# Reading a Helical Binder Against a Copper Resistance Protein, One Replacement at a Time

The target is Copper resistance protein C from *Panacagrimonas perspica*, part of a family best known for handling copper in the bacterial periplasm. All structures and all changes in binding described here are computed; nothing was measured in a lab.

Target sequence: MHRRTSALLRLLATVALFAASLGTAWAHAALTKSSPGNREVLAKSPANIHLQFNEKVEAKFSTVSIEDAKGQKLALPAPTASPDDAYGLDVAVPAILADGRYTVKYRVLSQDGHVIERSFAFTLKTATSESAAPTTP

Starting binder sequence: SDLGLSDEEFINREIMILSMQIRDTKGRMKRLAKAMAYGAEQDIPEEQAQENREKMAAHKAHLARLEAAYRFQLFLRDIVRRLEAAQ

In silico complex, binder last:
Amino acid sequence: MHRRTSALLRLLATVALFAASLGTAWAHAALTKSSPGNREVLAKSPANIHLQFNEKVEAKFSTVSIEDAKGQKLALPAPTASPDDAYGLDVAVPAILADGRYTVKYRVLSQDGHVIERSFAFTLKTATSESAAPTTP
Amino acid sequence: SDLGLSDEEFINREIMILSMQIRDTKGRMKRLAKAMAYGAEQDIPEEQAQENREKMAAHKAHLARLEAAYRFQLFLRDIVRRLEAAQ
């Protein structure tokens, strides 16, 4: 009697937990912040790209790149996990960028196994180029 | 059928698992809300904004299921406690 009641109660508990867990793997990463931001106009060439997401990401299996206005790709080092932030990626930008529009493309793997590919653009406009505008040949 | 656990201990493990899943789901919803606010500020494409609204709806539905399962486990624990007290 009690053994049958115990088995039924445990089965009900297990089924309830299993049913509650079904259909739950919705985990595509989305940006919560970036530096540079989309459509941001920077006064200095960025030394780093910072991307922060709503889900934890795997830096080892993620890529970040920059393209100039002509679509030419600037090679960047592999992204690394942000210090003290499992939701962030950092990518060094070792070259000093010329003024212009740049597209940041990223392909990130969230820790729950989903991949997202997205992009955004920023513009670099240094004070030197602004002063030099009337001298274009 | 048993791992050396009493019925109450078994159900308490289920409750602990659900509590952790509820906390995790609420955290995912909070971070997704932050992403949705940032996306609005950044004028992300409508397709991405819609995807995020669908994710939030899925999280809300998942949270509701987890909370219902949690309440059900509390009910089962009460039954176990009453049966033990009658013994």
């Amino acid at each position: 009697m009690h053994r049958r009641t115990s088995a039924l109660l445990r089965l009900l508990a297990t089924v309830a937990l299993f049913a509650a867990s079904l259909g739950t793997a919705w985990a595509h990463a989305a940006l919560t912040k970036s530096s540079p931001g989309n459509r941001e106009v920077l006064a200095k060439s960025p030394a780093n790209i910072h991307l922060q997401f709503n889900e934890k990401v795997e830096a080892k299996f993620s890529t970040v790149s920059i393209e100039d206005a002509k679509g030419q790709k600037l090679a960047l080092p592999a992204p690394t996990a942000s210090p003290d932030d499992a939701y962030g990626l950092d990518v060094a930008v070792p070259a000093i960028l010329a003024d212009g529009r740049y597209t940041v493309k990223y392909r990130v793997l969230s820790q729950d196994g989903h991949v997202i590919e997205r992009s955004f653009a920023f513009t670099l406009k240094t004070a030197t180029s602004e002063s030099a505008a009337p001298t274009t040949p | 059928s048993d791992l050396g656990l009493s019925d109450e201990e078994f159900i308490n493990r289920e409750i602990m698992i659900l509590s952790m899943q509820i906390r995790d789901t609420k955290g995912r919803m909070k971070r997704l809300a932050k992403a949705m606010a940032y996306g609005a500020e950044q004028d992300i494409p409508e397709e991405q904004a819609q995807e995020n609204r669908e994710k939030m709806a899925a999280h809300k539905a998942h949270l509701a299921r987890l909370e219902a399962a949690y309440r059900f486990q509390l009910f089962l624990r009460d039954i176990v406690r009453r049966l033990e007290a009658a013994q």

The starting design is a small protein of 87 residues that meets the target mainly through two helices. The middle of helix 1 lies along the target's Leu17, then runs past Asn54, Ala30 and Thr32. There the binder's Tyr38 packs against Leu31, Thr32 and Lys33 and hydrogen-bonds to Ser34. Helix 2 covers the target's Trp26 and His28 with Glu54 and Lys55, then follows the target's helix, where Leu66, Phe72 and Leu76 rest on Ala20, Ala16, Leu12 and Ala13. Charge pairs sit around these contacts: the binder's Asp7 with the target's Arg10, Asp43 with Arg39, and Glu51 with Arg118.

Each mutant below is compared with the incumbent, the best design so far.

## Q73N

Problem: Gln73, on helix 2, packs on the target's Ala13, and its side chain hydrogen-bonds to that residue's backbone. Does the same chemistry on a shorter side chain do as well?

Solution: The replacement is predicted to be harmless, and the incumbent stays. Asn73 still packs on Ala13 but loses the hydrogen bond. Nearby, the binder's Ala69 and Ile79 pick up contacts with the target's Ala16 and Leu9, which may offset the loss.

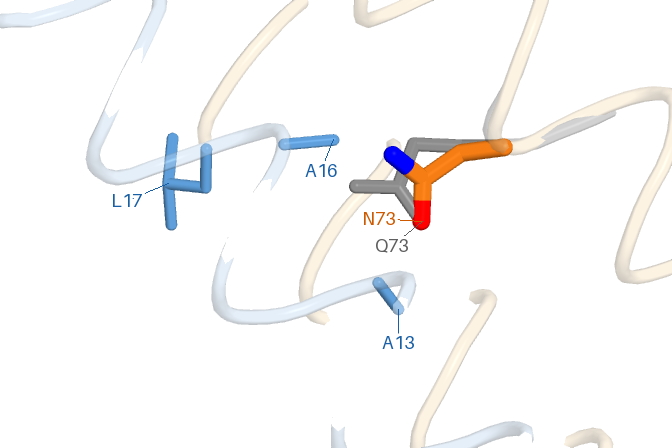
Q73N, with the old side chain in gray, the new one in orange and the target's Ala13, Ala16 and Leu17 in blue. The close-ups each come from a single predicted structure, whose polar contacts are dashed; the text goes by what most predictions agree on, which may be fewer bonds.

## F10K

Problem: Phe10, early in helix 1, lays its aromatic ring against the target's Arg10. What happens when lysine takes its place?

Solution: This one is predicted to be strongly harmful, so Phe10 stays. The model cannot settle on a position for Lys10, and the packing on Arg10 is gone. A likely reason is charge: lysine brings a positive group towards an arginine that is already positive.

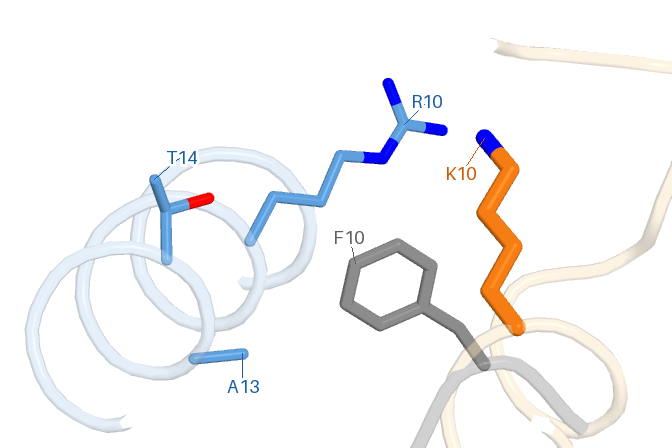
F10K, shown with the target's Arg10, Ala13 and Thr14.

## Q21R

Problem: Gln21, further along helix 1, makes only glancing contact with the target's Leu17 and Ser21. Can a longer, charged side chain do more from the same place?

Solution: The modelled interaction gets stronger, and Q21R joins the incumbent. Arg21 now hydrogen-bonds to the target's Ser21, even though the binder's Lys55 loses its packing on Trp26. Arginine's greater length and hydrogen-bonding capacity probably help it reach a polar partner that glutamine only grazed.

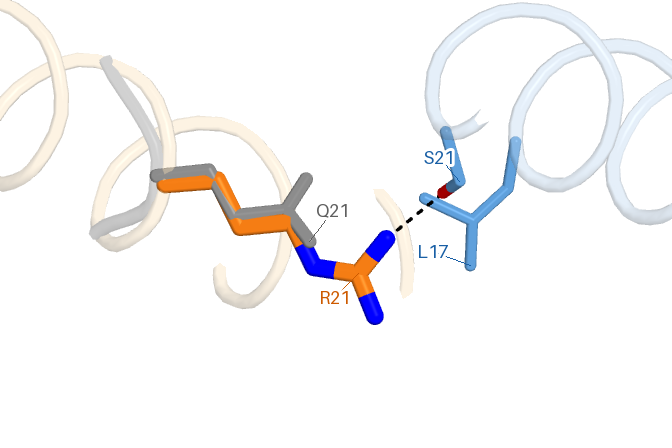
Q21R, shown with the target's Leu17 and Ser21.

## Q73K

Problem: Back at Gln73, which packs on the target's Ala13 and hydrogen-bonds to its backbone, the question is now length and charge. Can lysine fill the position?

Solution: The predicted effect is negative, and glutamine is kept. Lys73 holds on to the backbone hydrogen bond but trades its packing on Ala13 for packing on Leu17, while the binder's Glu14 also moves onto Leu17. The hydrogen bond alone is evidently not enough. Asparagine lost that bond, kept the Ala13 packing and ranked level, so a long, charged chain may simply suit this mostly nonpolar surface less well.

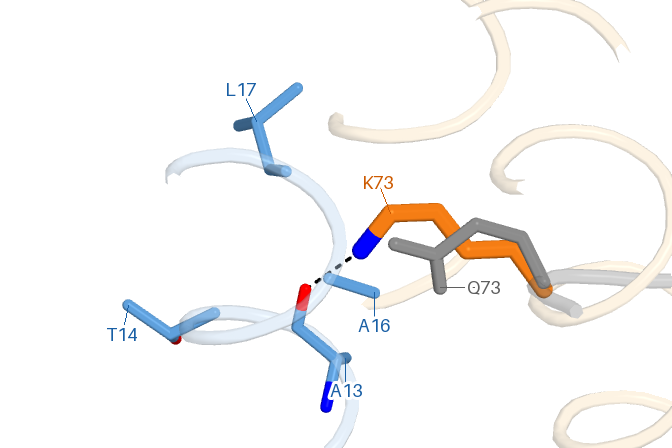
Q73K, shown with the target's Ala13, Thr14, Ala16 and Leu17.

## Q48E

Problem: Gln48, near the start of helix 2, packs on the target's Arg118. Would a negative charge facing that arginine tighten the interface?

Solution: The mutant ranks level with the incumbent, which does not change. Glu48 does form a salt bridge with Arg118, as its charge would suggest. In the starting model, though, the binder's Glu51 already pairs with the same arginine, so a second negative partner may add little.

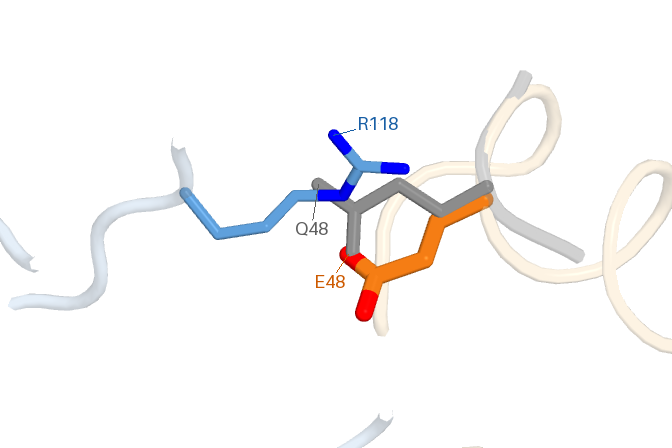
Q48E, shown with the target's Arg118.

## K55Q

Problem: Lys55, on helix 2, hydrogen-bonds through its side chain to the backbone of the target's His28. Is its positive charge useful here, or would a neutral side chain serve better?

Solution: The replacement is predicted to stabilize the complex, and K55Q is carried forward. Gln55 gives up the hydrogen bond and packs on the target's Ala27 instead, while the binder's Arg31 loses its hydrogen bond to Tyr87. An uncharged side chain may be more at ease against this largely nonpolar stretch.

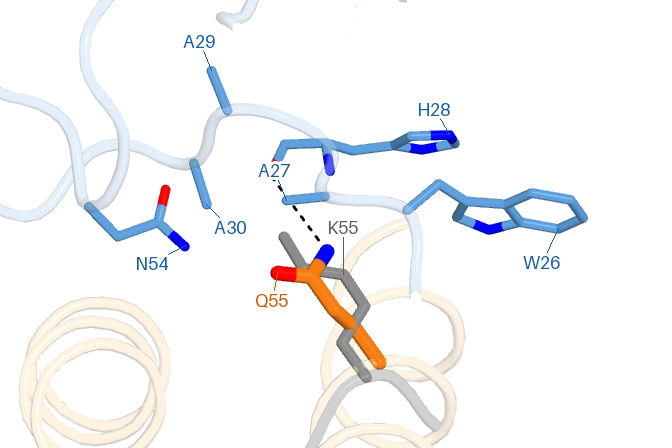
K55Q, shown with the target's Trp26, Ala27, His28, Ala29, Ala30 and Asn54.

## A35E

Problem: Ala35 sits where helix 1 comes close to the target, with its small side chain against Ala30. Is there room for glutamate?

Solution: The complex is predicted to be heavily destabilized, and alanine remains. Glu35 packs on the target's Thr32, but its neighbors pay for it: the binder's Lys34 loses Thr32, and Tyr38 loses both Leu31 and Thr32. The simplest reading is size, since a bulkier side chain in a close-packed spot would push the helix out of place.

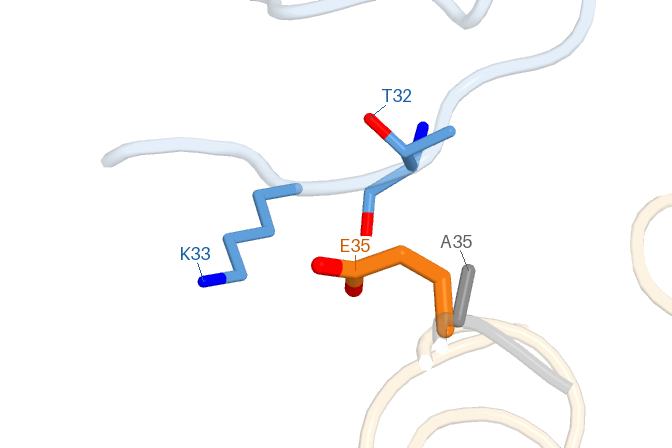
A35E, with the old binder laid onto the new pose and the target's Thr32 and Lys33 shown.

## I79N

Problem: Ile79, towards the end of helix 2, packs on the target's Leu9, one nonpolar side chain against another. How much does that contact matter?

Solution: Very little, according to the prediction: the mutant is neutral and the incumbent stands. Asn79 has no steady contact with the target, and the binder's Arg31 regains its hydrogen bond to Tyr87. The Leu9 contact looks peripheral, although the regained bond may hide a small cost.

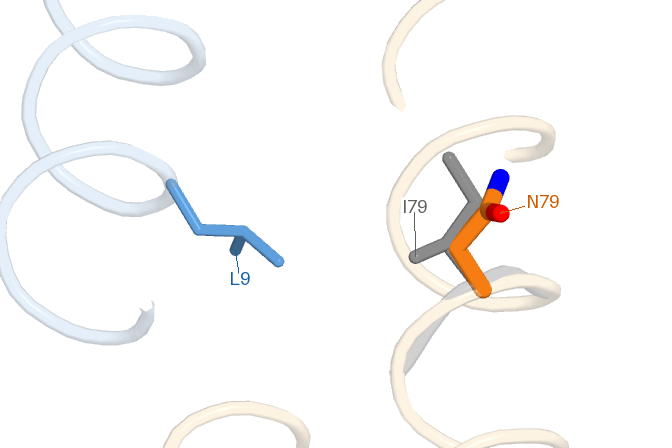
I79N, shown with the target's Leu9.

## E84N

Problem: Glu84, close to the binder's C-terminal end, packs on the target's Met1. Does swapping its charge for a neutral amide change anything?

Solution: No real change is predicted, and glutamate is retained. Asn84 touches nothing on the target steadily. Charge has little to offer beside a nonpolar methionine, which may be why losing it goes unnoticed.

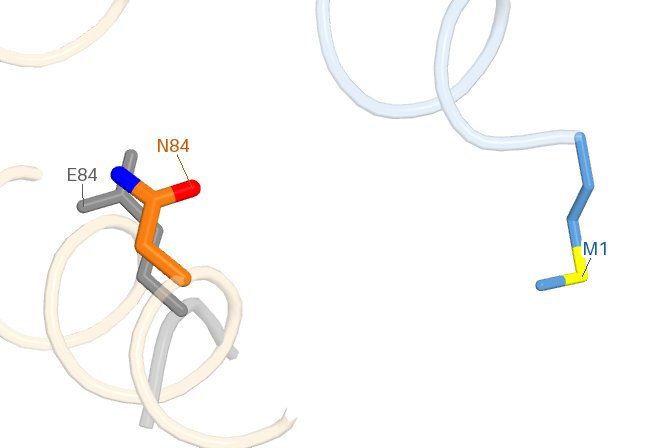
E84N, shown with the target's Met1.

## R28K

Problem: Arg28, midway along helix 1, forms a salt bridge with the target's Glu55. Lysine carries the same charge on a different side chain; is that enough?

Solution: The replacement ranks on a par with the incumbent, which keeps its arginine. Lys28 merely brushes Glu55, so the salt bridge is effectively lost, while the binder's Arg31 gains a hydrogen bond to Tyr87. A charge pair at the edge of an interface often contributes little because water competes for both partners, and that may apply here.

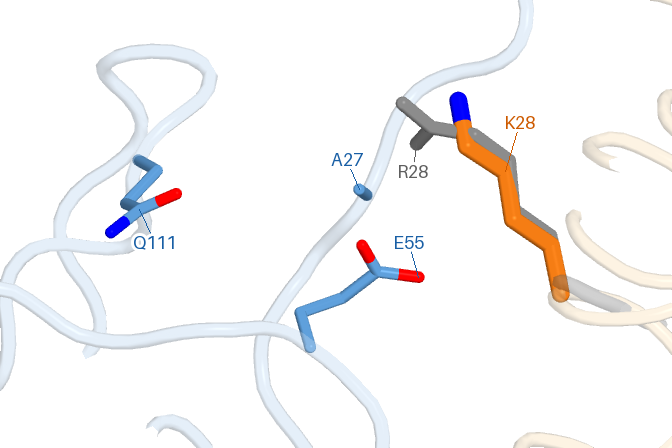
R28K, shown with the target's Ala27, Glu55 and Gln111.

## S1D

Problem: Ser1, the first residue of the binder, lies in a loop and only grazes the target's Arg10. Could a negative charge draw that arginine in?

Solution: The change is predicted to be harmless, with nothing to carry forward. Asp1 grazes Arg10 just as serine did. Opposite charges attract, but no steady pairing appears in the model, which fits the flat result.

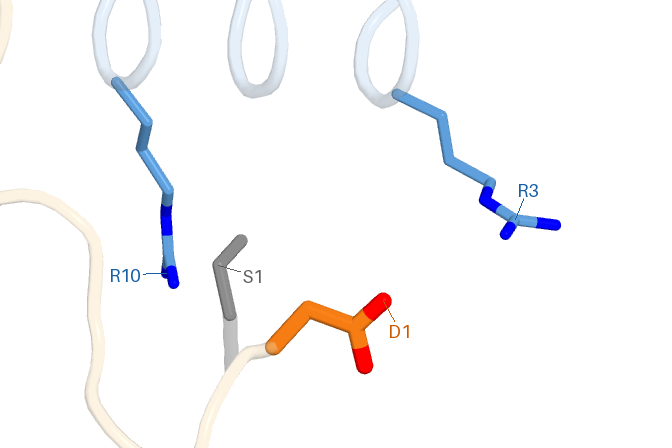
S1D, with the old binder laid onto the new pose and the target's Arg3 and Arg10 shown.

## D2L

Problem: Asp2, in the same loop, has no steady contact with the target in the incumbent. Would a nonpolar leucine find something to hold?

Solution: It does not, and the mutant ranks about even, leaving the incumbent as it was. Leu2 also lacks a steady contact. The only listed gain is elsewhere, a hydrogen bond from the binder's Arg31 to Tyr87. With no nonpolar partner in reach, leucine has little to work with.

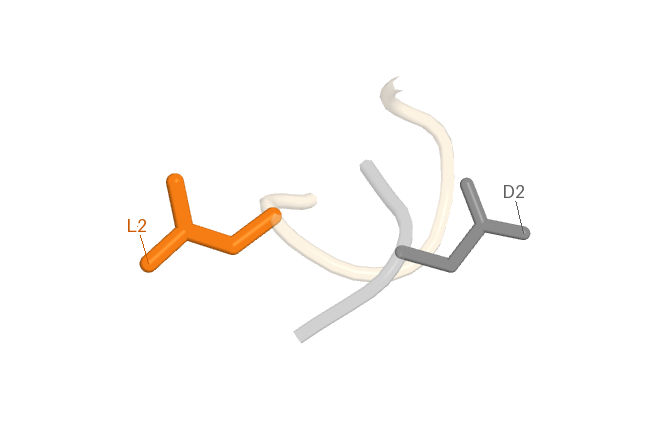
D2L, with the old binder laid onto the new pose and no target residue close enough to be drawn.

## E14I

Problem: Glu14, on helix 1, only skims the target's Ala13, Thr14 and Leu17. What if its charge gives way to a branched, nonpolar side chain?

Solution: The modelled interaction gets stronger, and E14I enters the incumbent beside Q21R and K55Q. Ile14 packs firmly on Ala13 and Leu17. Elsewhere, the binder's Gln55 gains Trp26 and Arg65 gains Ala20. Nonpolar against nonpolar is the likely explanation, as glutamate's charge had no partner here.

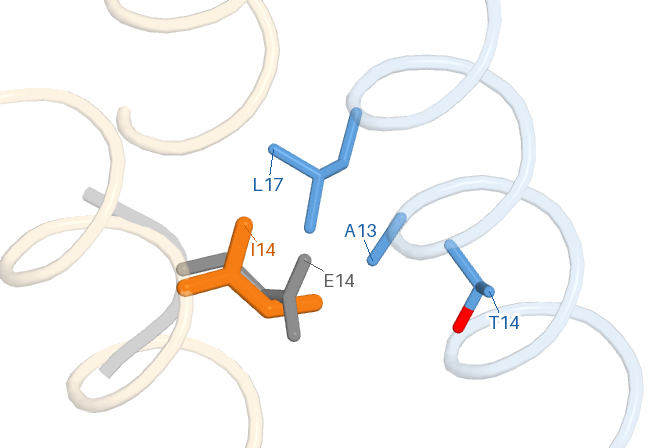
E14I, shown with the target's Ala13, Thr14 and Leu17.

## L76M

Problem: Leu76, on helix 2, packs on the target's Leu12 and Ala13. Methionine is also nonpolar, but longer and more flexible; does it fit as well?

Solution: The mutant ranks worse, so leucine stays. Met76 keeps Leu12 but exchanges Ala13 for Leu9. The binder's Leu66 gains Ala20, while Asp43 loses its packing on Arg39. These mixed shifts don't clearly explain the result, though leucine's compact shape may suit the spot better.

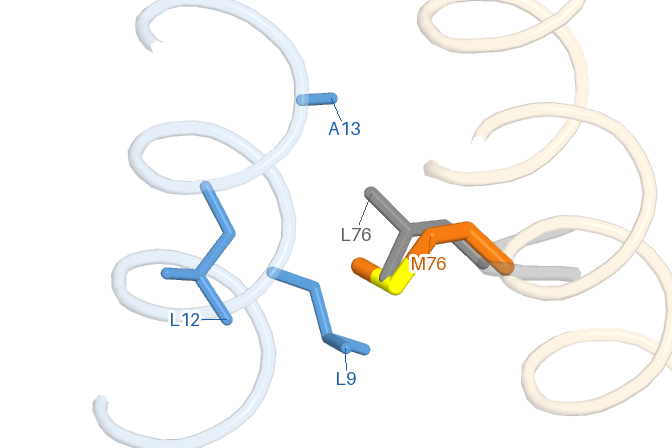
L76M, shown with the target's Leu9, Leu12 and Ala13.

## L32Q

Problem: Leu32, on helix 1, only brushes the target's Asn54. Would a polar side chain make better use of that polar neighbor?

Solution: It makes the contact, yet the predicted effect is neutral and the incumbent holds. Gln32 hydrogen-bonds to Asn54, as two amides readily do. Meanwhile the binder's Ala35 loses its packing on Ala30, and Asp43 loses both its packing and its salt bridge with Arg39. Gains and losses may cancel out.

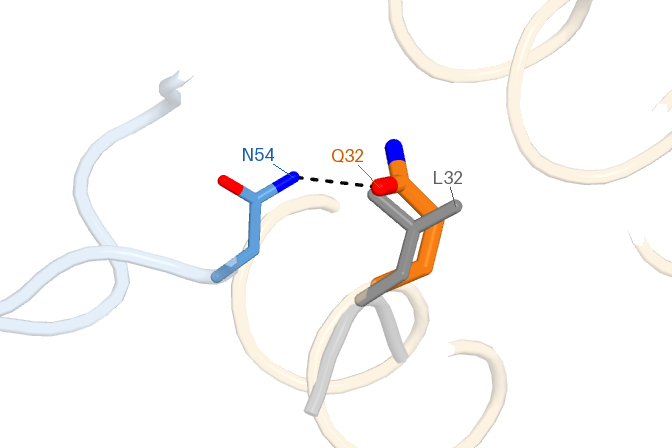
L32Q, shown with the target's Asn54.

## Q55K

Problem: Gln55 now packs on the target's Trp26 and Ala27. With Ile14 in place nearby on the interface, does lysine become acceptable here again?

Solution: The replacement is predicted to be harmful, and glutamine remains. Lys55 recovers the hydrogen bond to the backbone of His28 and packs on Ala27 and His28, but loses Trp26. Away from the site, the binder's Asp2 loses a salt bridge with Arg10. This agrees with the earlier K55Q result: a neutral side chain seems to suit this surface better than a charged one.

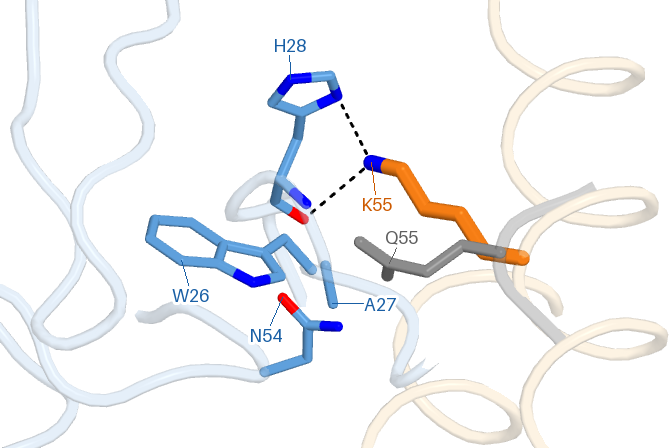
Q55K, shown with the target's Trp26, Ala27, His28 and Asn54.

## D7P

Problem: Asp7, at the beginning of helix 1, hydrogen-bonds to the target's Ser6 and forms a salt bridge with Arg10. Can proline, rigid and uncharged, stand in?

Solution: The predicted effect is negative, and aspartate is kept. Pro7 packs on Met1 and Arg10, but the hydrogen bond and the salt bridge disappear. There are small gains elsewhere, including a hydrogen bond from the binder's Lys34 to Gln52, while Gln55 swaps Trp26 for His28. The likeliest cause is that proline has no charge to offer Arg10.

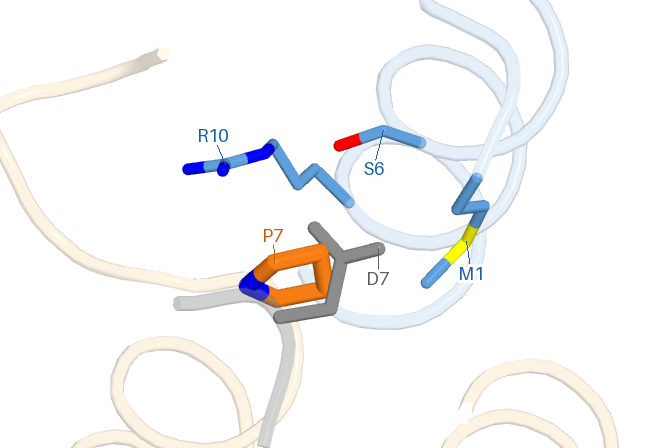
D7P, shown with the target's Met1, Ser6 and Arg10.

## The final design

The best design overall is the starting protein with Q21R, K55Q and E14I. It is predicted to bind far better than the start, and its modelled interface is confident.

Final binder sequence: SDLGLSDEEFINRIIMILSMRIRDTKGRMKRLAKAMAYGAEQDIPEEQAQENREQMAAHKAHLARLEAAYRFQLFLRDIVRRLEAAQ

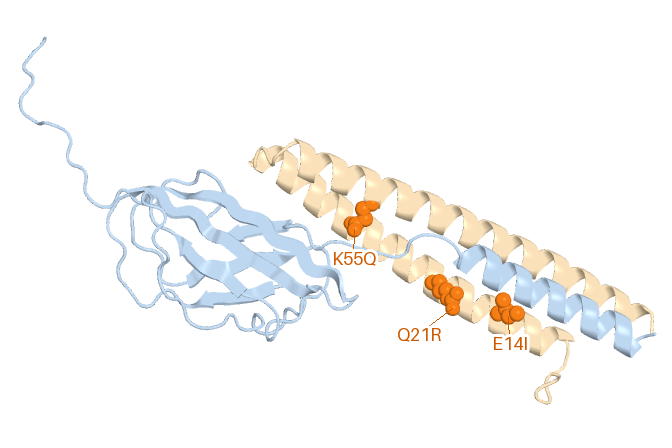
The whole final complex, with the target in pale blue, the binder in pale orange and the side chains that differ from the start as orange spheres.

## What this target wants from a binder

Along the target's helix, from Leu9 to Ala20, the predictions favor nonpolar side chains that fit closely. Isoleucine at position 14 beats glutamate, and leucine at 76 beats methionine. Position 73 tolerates glutamine or asparagine but not lysine.

Around the target's Arg10, they favor an aromatic ring at position 10 and a negative charge at 7. Lysine at 10 is the clearest thing to avoid there, and proline at 7 also costs.

Near Trp26 and Ala27, position 55 favors neutral glutamine over lysine, a preference seen in both directions. Position 35 needs to stay small, as glutamate there comes with lost contacts around Thr32. At position 21, arginine is favored for reaching Ser21.

A new polar contact is no guarantee of a better rank: those gained by Q48E and L32Q bring no predicted benefit. The edges are forgiving, with positions 1, 2, 28, 79 and 84 each accepting the one replacement tried. The predictions therefore favor spending effort on the close-packed center first, and on matching charge where an arginine lacks a partner.